Biochemist: The target is a glutaredoxin family protein from a Chloroflexia bacterium. Which part does the antibody recognize?

Structural biologist: A patch made of a helix, the loops around it and neighboring strands. All structures and binding effects here are computed, and none is measured.

Biochemist: The target sequence is MPNMQSKPILYTQADCAESAKVRSWLTDHGIDFTERDASADVEAAQTLAATGTFATPLLVTEKTKVLGFRPEALEVALQLSG

The starting antibody Fv is VH: DVQLQESGPSLVKPSQTLSLTCSVTGDSVTSNVFSWIRKFPGNRLEYMGYVLYNGVTYYNPSLKSRISITRDTSKNQYYLDLNSVTTEDTATYYCANSDYNYWGQGTLVTVSA VL: DIVLTQSPATLSVTPGNSVSLSCRASQSIGFDVHWYQQKSHESPRLLIKYADQRESGIPSRFSGSGSGTDFTLSINSVETEDFGMYFCQQVKNDLLTFGGGTKLEIK

The predicted pose of the binder on its target:
Amino acid sequence: MPNMQSKPILYTQADCAESAKVRSWLTDHGIDFTERDASADVEAAQTLAATGTFATPLLVTEKTKVLGFRPEALEVALQLSG
Amino acid sequence: DVQLQESGPSLVKPSQTLSLTCSVTGDSVTSNVFSWIRKFPGNRLEYMGYVLYNGVTYYNPSLKSRISITRDTSKNQYYLDLNSVTTEDTATYYCANSDYNYWGQGTLVTVSA
Amino acid sequence: DIVLTQSPATLSVTPGNSVSLSCRASQSIGFDVHWYQQKSHESPRLLIKYADQRESGIPSRFSGSGSGTDFTLSINSVETEDFGMYFCQQVKNDLLTFGGGTKLEIK
């Protein structure tokens, strides 16, 4: 069994093309995830600021964080073996 | 291009309030998160706090109630106030955006009697 | 509190050689570390986010590795422009604590 027990969280911003790319990629790969919009959700914005950056898209898993649209890194973070 | 620039006094007396301004061009103080960081003599860095795009602030607990970060959206500036300074507050003060890829040049503030 | 210990405090190197800079956390911080470079009379410059994610525009000779409590910044084939201070920063909690720095200087 995979060790991933909680859903990944995708932090996004409104009007961010890179956030849209990651969202589409996750959906196309059938990934069940929670999205938090930092443009509207103050707690999500505070969480991003606490990472020392306020950058989206940020995918958070139990093991790692992936900043930006990086398909190979997303595959590793989500344990999607080819 | 985004540019940040610190301004304010270079010398402050103990017990006074240190007040600095960060002027932002190429971005809006209401569209991102903006921070204050300082570097002490001896090269120690300290994260001081930030202001969010909606005006909500975070302050490092080590500064307790001495710190205030505010902004003036009409001037596209944000500010640092540090109350009751001591010589231990002598440092170079930087403003920076949330990604830390745009920093001001830094301004040295000396606290001395 | 999370304390970051950087070692060595000073590292002397001849240009062209490779170096590794250490950052040790007092408790596990997962991958939640950033690395910065600061040259004389300049502002800090972000190099690496989240232990191993190199920032855009940073030369490929810079790389980061590690997880948990032990982190490394590696510089392959040091160039003269690389001399200066290097800091790690924990981003596990909102104290955003920096390490004490490593000075990289010419041998």

I'll use HC and LC for its heavy and light chains, numbering each sequentially, and call the best design so far the parent. Suppose I'm considering ordering HC S98Q with HC N101M. Does it bind better or worse than the start?

Structural biologist: Better, by prediction, so it becomes the parent. In CDR-H3, HC S98 lies against target F54 and shares a backbone hydrogen bond with it. Glutamine gives those up and meets target G52, while HC M101 reaches target T53, where asparagine had no lasting contact. Longer side chains may cover this loop better, but neither mutation can take sole credit.

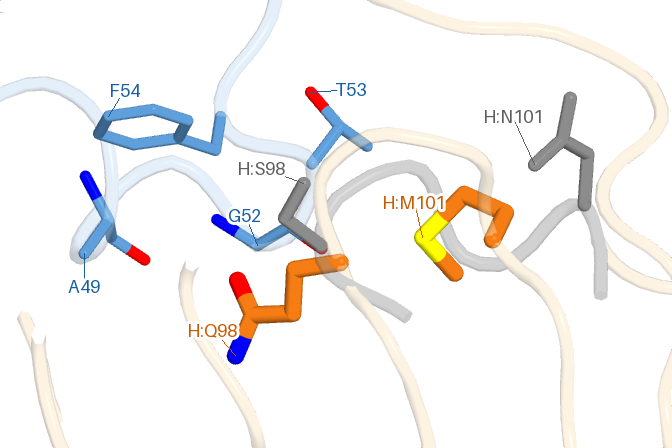
HC S98Q and HC N101M near target G52, T53 and F54, with old side chains gray, new ones orange and target residues blue. The close-ups each come from a single predicted structure, whose polar contacts are dashed; the text follows the consensus of the predictions, so the two can differ.

Biochemist: Following HC Q98S and HC D99Q, how does binding compare with the parent's?

Structural biologist: It is predicted to be weaker. Serine trades target G52 for F54, and HC Q99 hydrogen-bonds to the F54 backbone, where aspartate simply rested against that residue. HC L52 also loses target A45. The new bond evidently doesn't compensate, though I can't separate the two mutations.

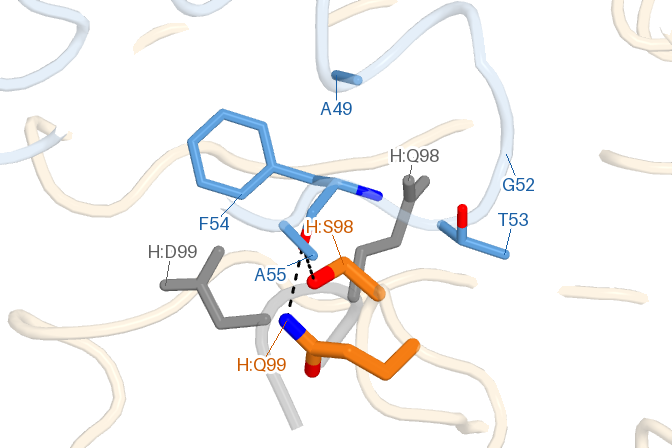
HC Q98S and HC D99Q beside target G52, T53 and F54.

Biochemist: Is LC D32E an improvement or a regression?

Structural biologist: A predicted regression. Either acid at this CDR-L1 position forms a salt bridge with target K65, but in the mutant LC Q53 loses its contact with target L67 and its hydrogen bond to R70. The extra methylene may shift the light chain, so matching the charge seems insufficient.

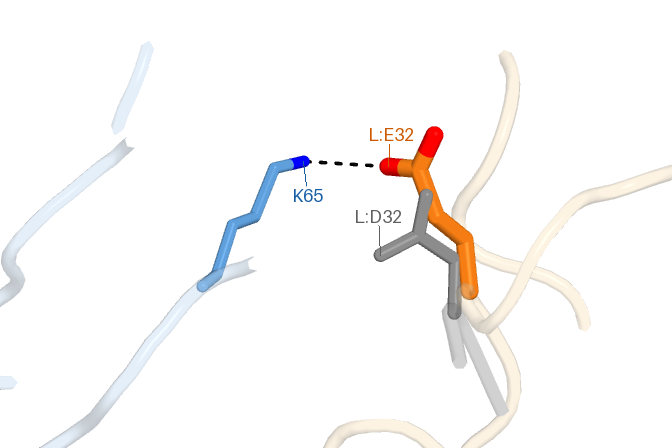
LC D32E with target K65.

Biochemist: Does HC Y53F make it bind better?

Structural biologist: No, modelled binding falls. This CDR-H2 tyrosine hydrogen-bonds to the backbone of target A38 and sits against A45. Phenylalanine lacks the hydroxyl and only grazes target A38 and S39. I infer that the hydroxyl holds the ring in place.

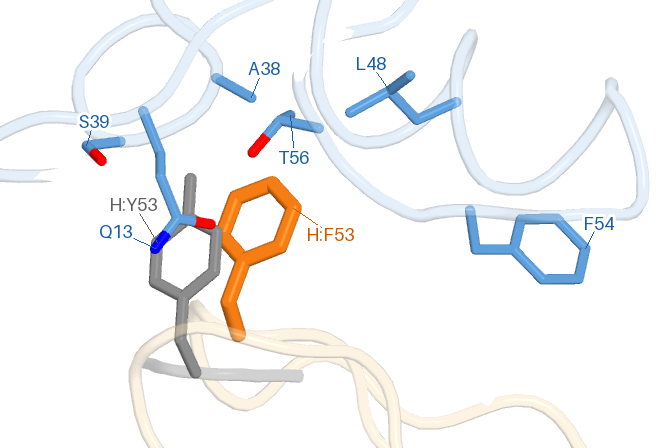
HC Y53F near target A38, S39 and F54, with the old binder overlaid on the new pose.

Biochemist: Where does LC F31L with LC N93L stand relative to the parent?

Structural biologist: Behind it in the predictions. In CDR-L1, LC F31 leans on target T64, whereas leucine only brushes K63 and T64. In CDR-L3, LC L93 loses asparagine's faint contact with target A50. Neither leucine appears to find a hydrophobic surface to settle against, and either could be responsible.

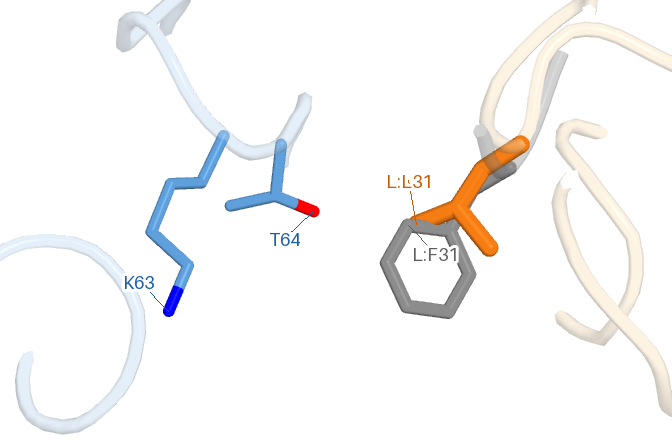
LC F31L beside target K63 and T64.

Biochemist: Does LC Y50I hurt or help?

Structural biologist: It hurts computed binding. This CDR-L2 tyrosine hydrogen-bonds to target T51 and lies against T51, L58 and K65. Isoleucine reaches only target L67. LC F31 also leaves target T64, and LC Q53 loses its bond to R70. A short, branched side chain probably can't replace a broad ring with a polar tip.

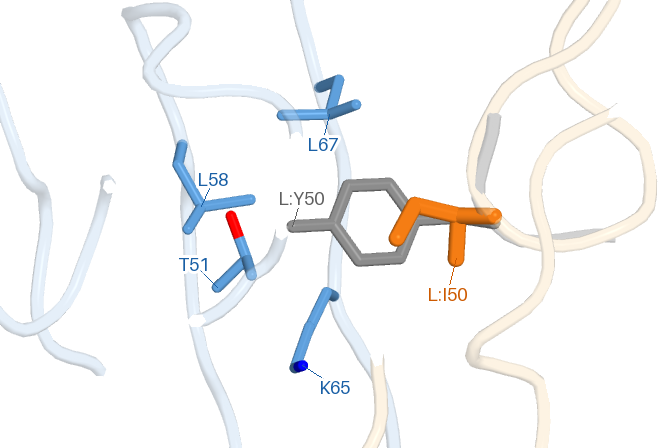
LC Y50I among target T51, L58, K65 and L67.

Biochemist: If I ordered HC Q98Y with LC F31D, would it bind better or worse?

Structural biologist: Worse, according to the model. HC Y98 has no persistent target contact, so glutamine's contact with target G52 is gone. LC D31 hydrogen-bonds to target T64, which phenylalanine could only lean on. The loss in CDR-H3 may outweigh that bond, or the new charge may be unwelcome.

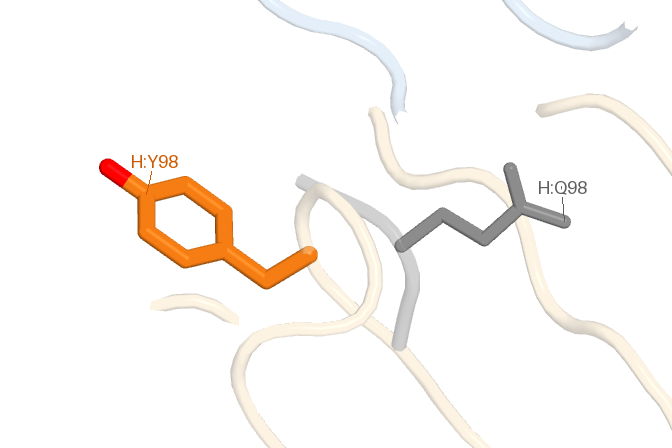
HC Q98Y, with the old binder overlaid on the new pose and no target residue near enough to draw.

Biochemist: How does the mutant with HC Q98S and LC Q53Y compare?

Structural biologist: Its predicted binding is comparable, so the parent stays. Serine again swaps target G52 for F54. In CDR-L2, LC Y53 still lies against target L67 and R70, but lacks glutamine's hydrogen bonds to R70 and to the backbone of K65 and L67. LC L96 gains target T51. Ring contact may substitute for those bonds, or the two mutations may offset each other.

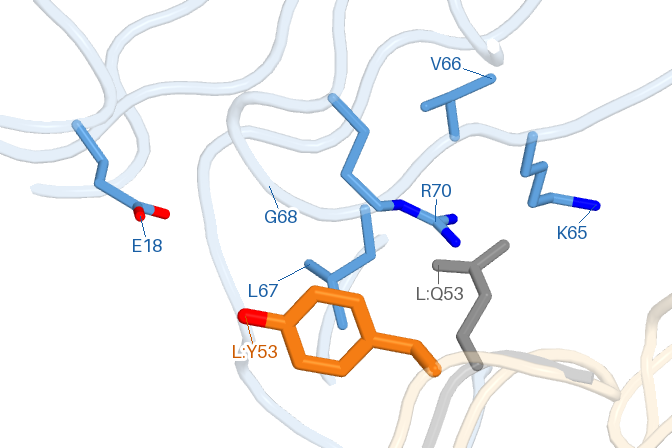
LC Q53Y near target K65, L67 and R70.

Biochemist: Is LC F31N an improvement or a regression?

Structural biologist: A large predicted improvement, and this mutant is now the parent. Asparagine keeps phenylalanine's contact with target T64 and adds hydrogen bonds to T64 and the backbone of K65. LC D52 also gains a salt bridge with target R70, although LC Y50 rests less against T51. A short amide can both donate and accept hydrogen bonds, which likely suits this polar strand edge.

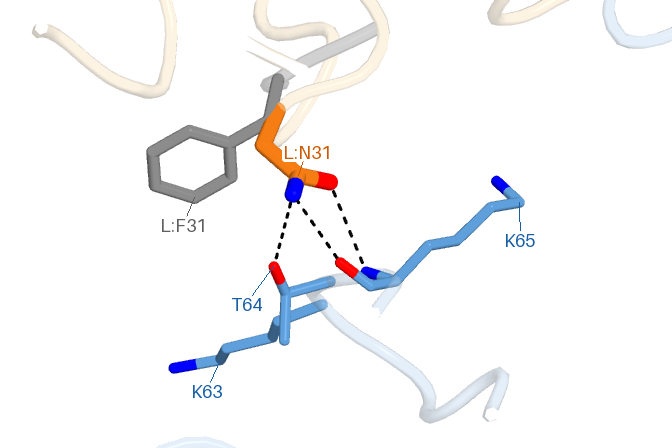
LC F31N with target K63, T64 and K65.

Biochemist: Does HC V56Y with LC L96G raise binding?

Structural biologist: No, it is expected to drop. In CDR-H2, HC Y56 keeps valine's contact with target Q46 and adds V42. In CDR-L3, glycine loses leucine's contacts with target T51 and G52. LC L95 gains a backbone hydrogen bond with target A50, but LC H34 and LC Y50 lose their bonds to T51, and LC K49 leaves T53. Removing the leucine may leave this target loop unsupported.

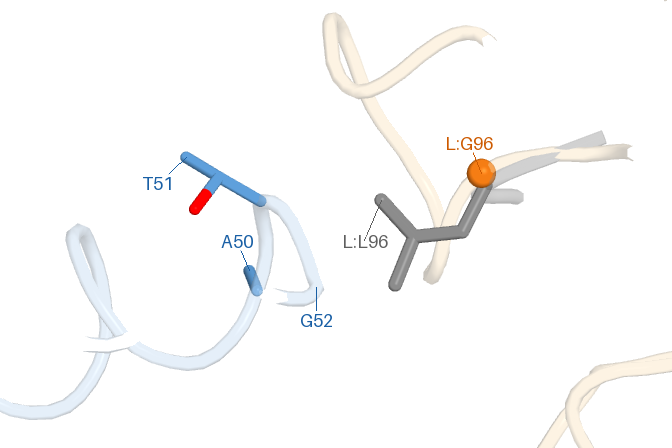
LC L96G near target A50, T51 and G52.

Biochemist: Where does HC V56Y stand by itself?

Structural biologist: Level with the parent in predicted binding, so it isn't kept. Valine and tyrosine both touch target Q46, and the ring adds no partner here. That points to LC L96G as the likely cause of the previous drop.

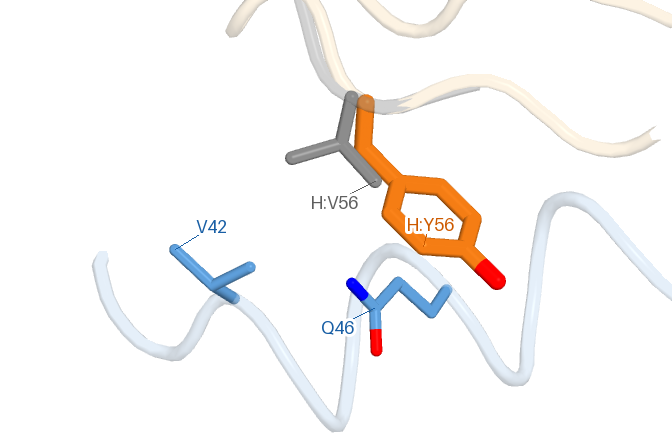
HC V56Y beside target V42 and Q46.

Biochemist: Does LC N31Q hurt or help?

Structural biologist: It hurts predicted binding badly. Glutamine still hydrogen-bonds to target T64, but loses the close fit against it and the bond to the K65 backbone. The salt bridge from LC D52 to target R70 disappears too, and HC Q98 trades target G52 for a backbone bond with F54. The same amide, one carbon farther out, apparently overshoots.

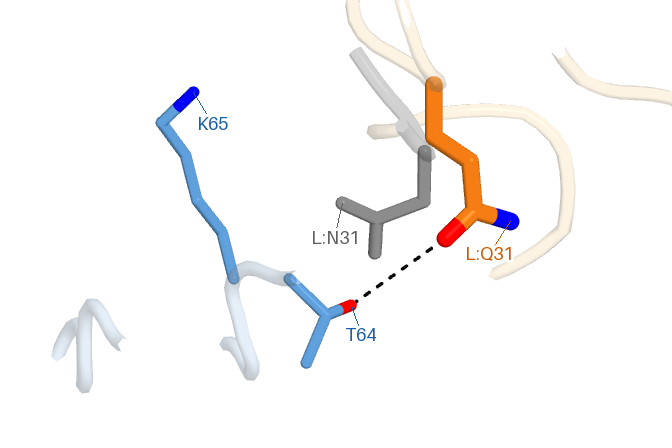
LC N31Q with target T64 and K65.

Biochemist: Would HC V56Y with LC D94P be a better or worse one to order?

Structural biologist: Neither, as modelled binding is about the same. HC Y56 touches target Q46 as valine does. In CDR-L3, LC P94 settles against target A50, which aspartate only skims, and HC N32 picks up target F54. These added contacts seem too minor to matter.

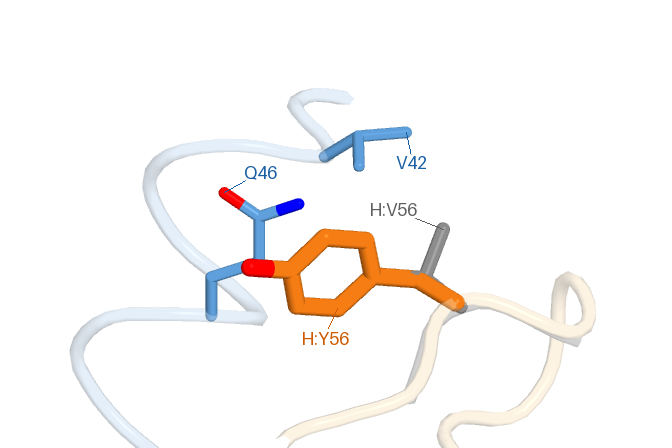
HC V56Y, from the mutant that also carries LC D94P, near target V42 and Q46.

Biochemist: Following HC N32S and HC V56Y, how does it compare?

Structural biologist: It is predicted to bind comparably. In CDR-H1, neither HC N32 nor its serine replacement keeps hold of the target. HC Y56 reaches target V42 as well as Q46, with no evident benefit.

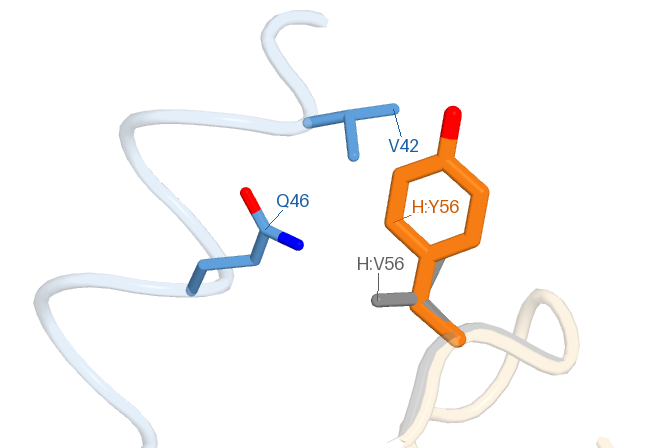
HC V56Y, from the mutant that also carries HC N32S, near target V42 and Q46.

Biochemist: Is HC V56Y with HC Y58G an improvement or a regression?

Structural biologist: Neither, it computes as on par. HC Y56 meets target V42 in place of Q46. HC position 58, also in CDR-H2, has no regular target contact as tyrosine or glycine, which may explain why losing the ring is tolerated.

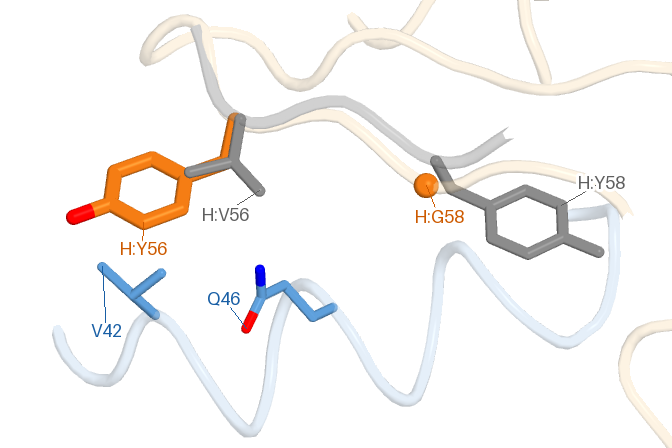
HC V56Y and HC Y58G, with target V42 and Q46.

Biochemist: Does HC Y100K with LC D94P make it bind better?

Structural biologist: No, predicted binding stays about the same. HC Y100, in CDR-H3, touches target G52 and T53 in the starting design, but has no stable contact in this parent, and lysine finds none either. LC P94 again firms up the contact with target A50, without apparent gain.

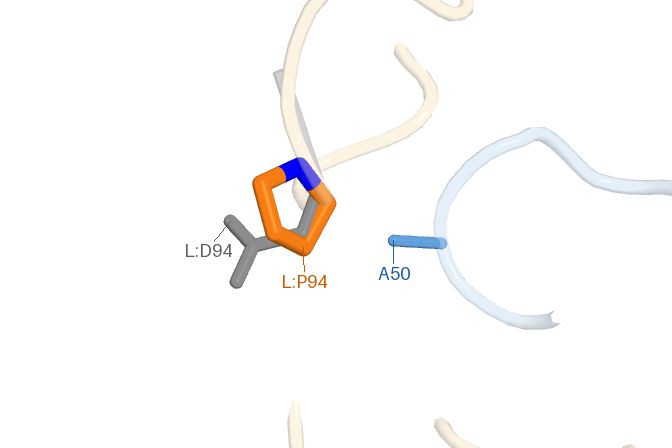
LC D94P beside target A50.

Biochemist: Which design is best overall?

Structural biologist: The one carrying HC S98Q, HC N101M and LC F31N. It is predicted to bind far better than the start, with a confidently modelled interface, although HC M101 no longer shows a consistent target contact.

Its sequence is VH: DVQLQESGPSLVKPSQTLSLTCSVTGDSVTSNVFSWIRKFPGNRLEYMGYVLYNGVTYYNPSLKSRISITRDTSKNQYYLDLNSVTTEDTATYYCANQDYMYWGQGTLVTVSA VL: DIVLTQSPATLSVTPGNSVSLSCRASQSIGNDVHWYQQKSHESPRLLIKYADQRESGIPSRFSGSGSGTDFTLSINSVETEDFGMYFCQQVKNDLLTFGGGTKLEIK

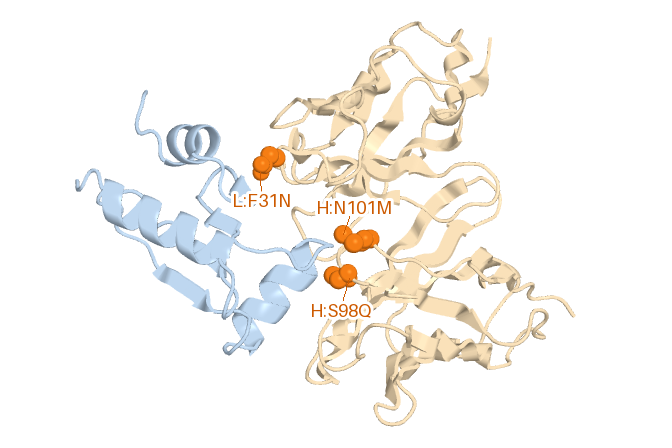
The whole final complex, with the target pale blue, the binder pale orange and side chains that differ from the start as orange spheres.

Biochemist: So what does this target want from a binder?

Structural biologist: Along target T64 and K65, the predictions favor short polar side chains: asparagine at LC 31 for hydrogen bonds and aspartate at LC 32 for the salt bridge. LC D52 and LC Q53 engage target R70. Tyrosine is preferred at LC 50, bonding to target T51, and at HC 53, bonding to the A38 backbone. The target loop from T51 to T53 is held by LC H34, LC K49, LC L96 and HC Q98, with leucine's bulk apparently needed, though serine at HC 98 is tolerated in one pairing.

The predictions argue against lengthening LC 31 or 32, replacing either tyrosine with a purely hydrophobic residue, or cutting LC 96 to glycine. The mutations tried at HC 32, 56, 58 and 100 and at LC 94 appear to make little difference. The model mainly favors polar groups with just the right reach.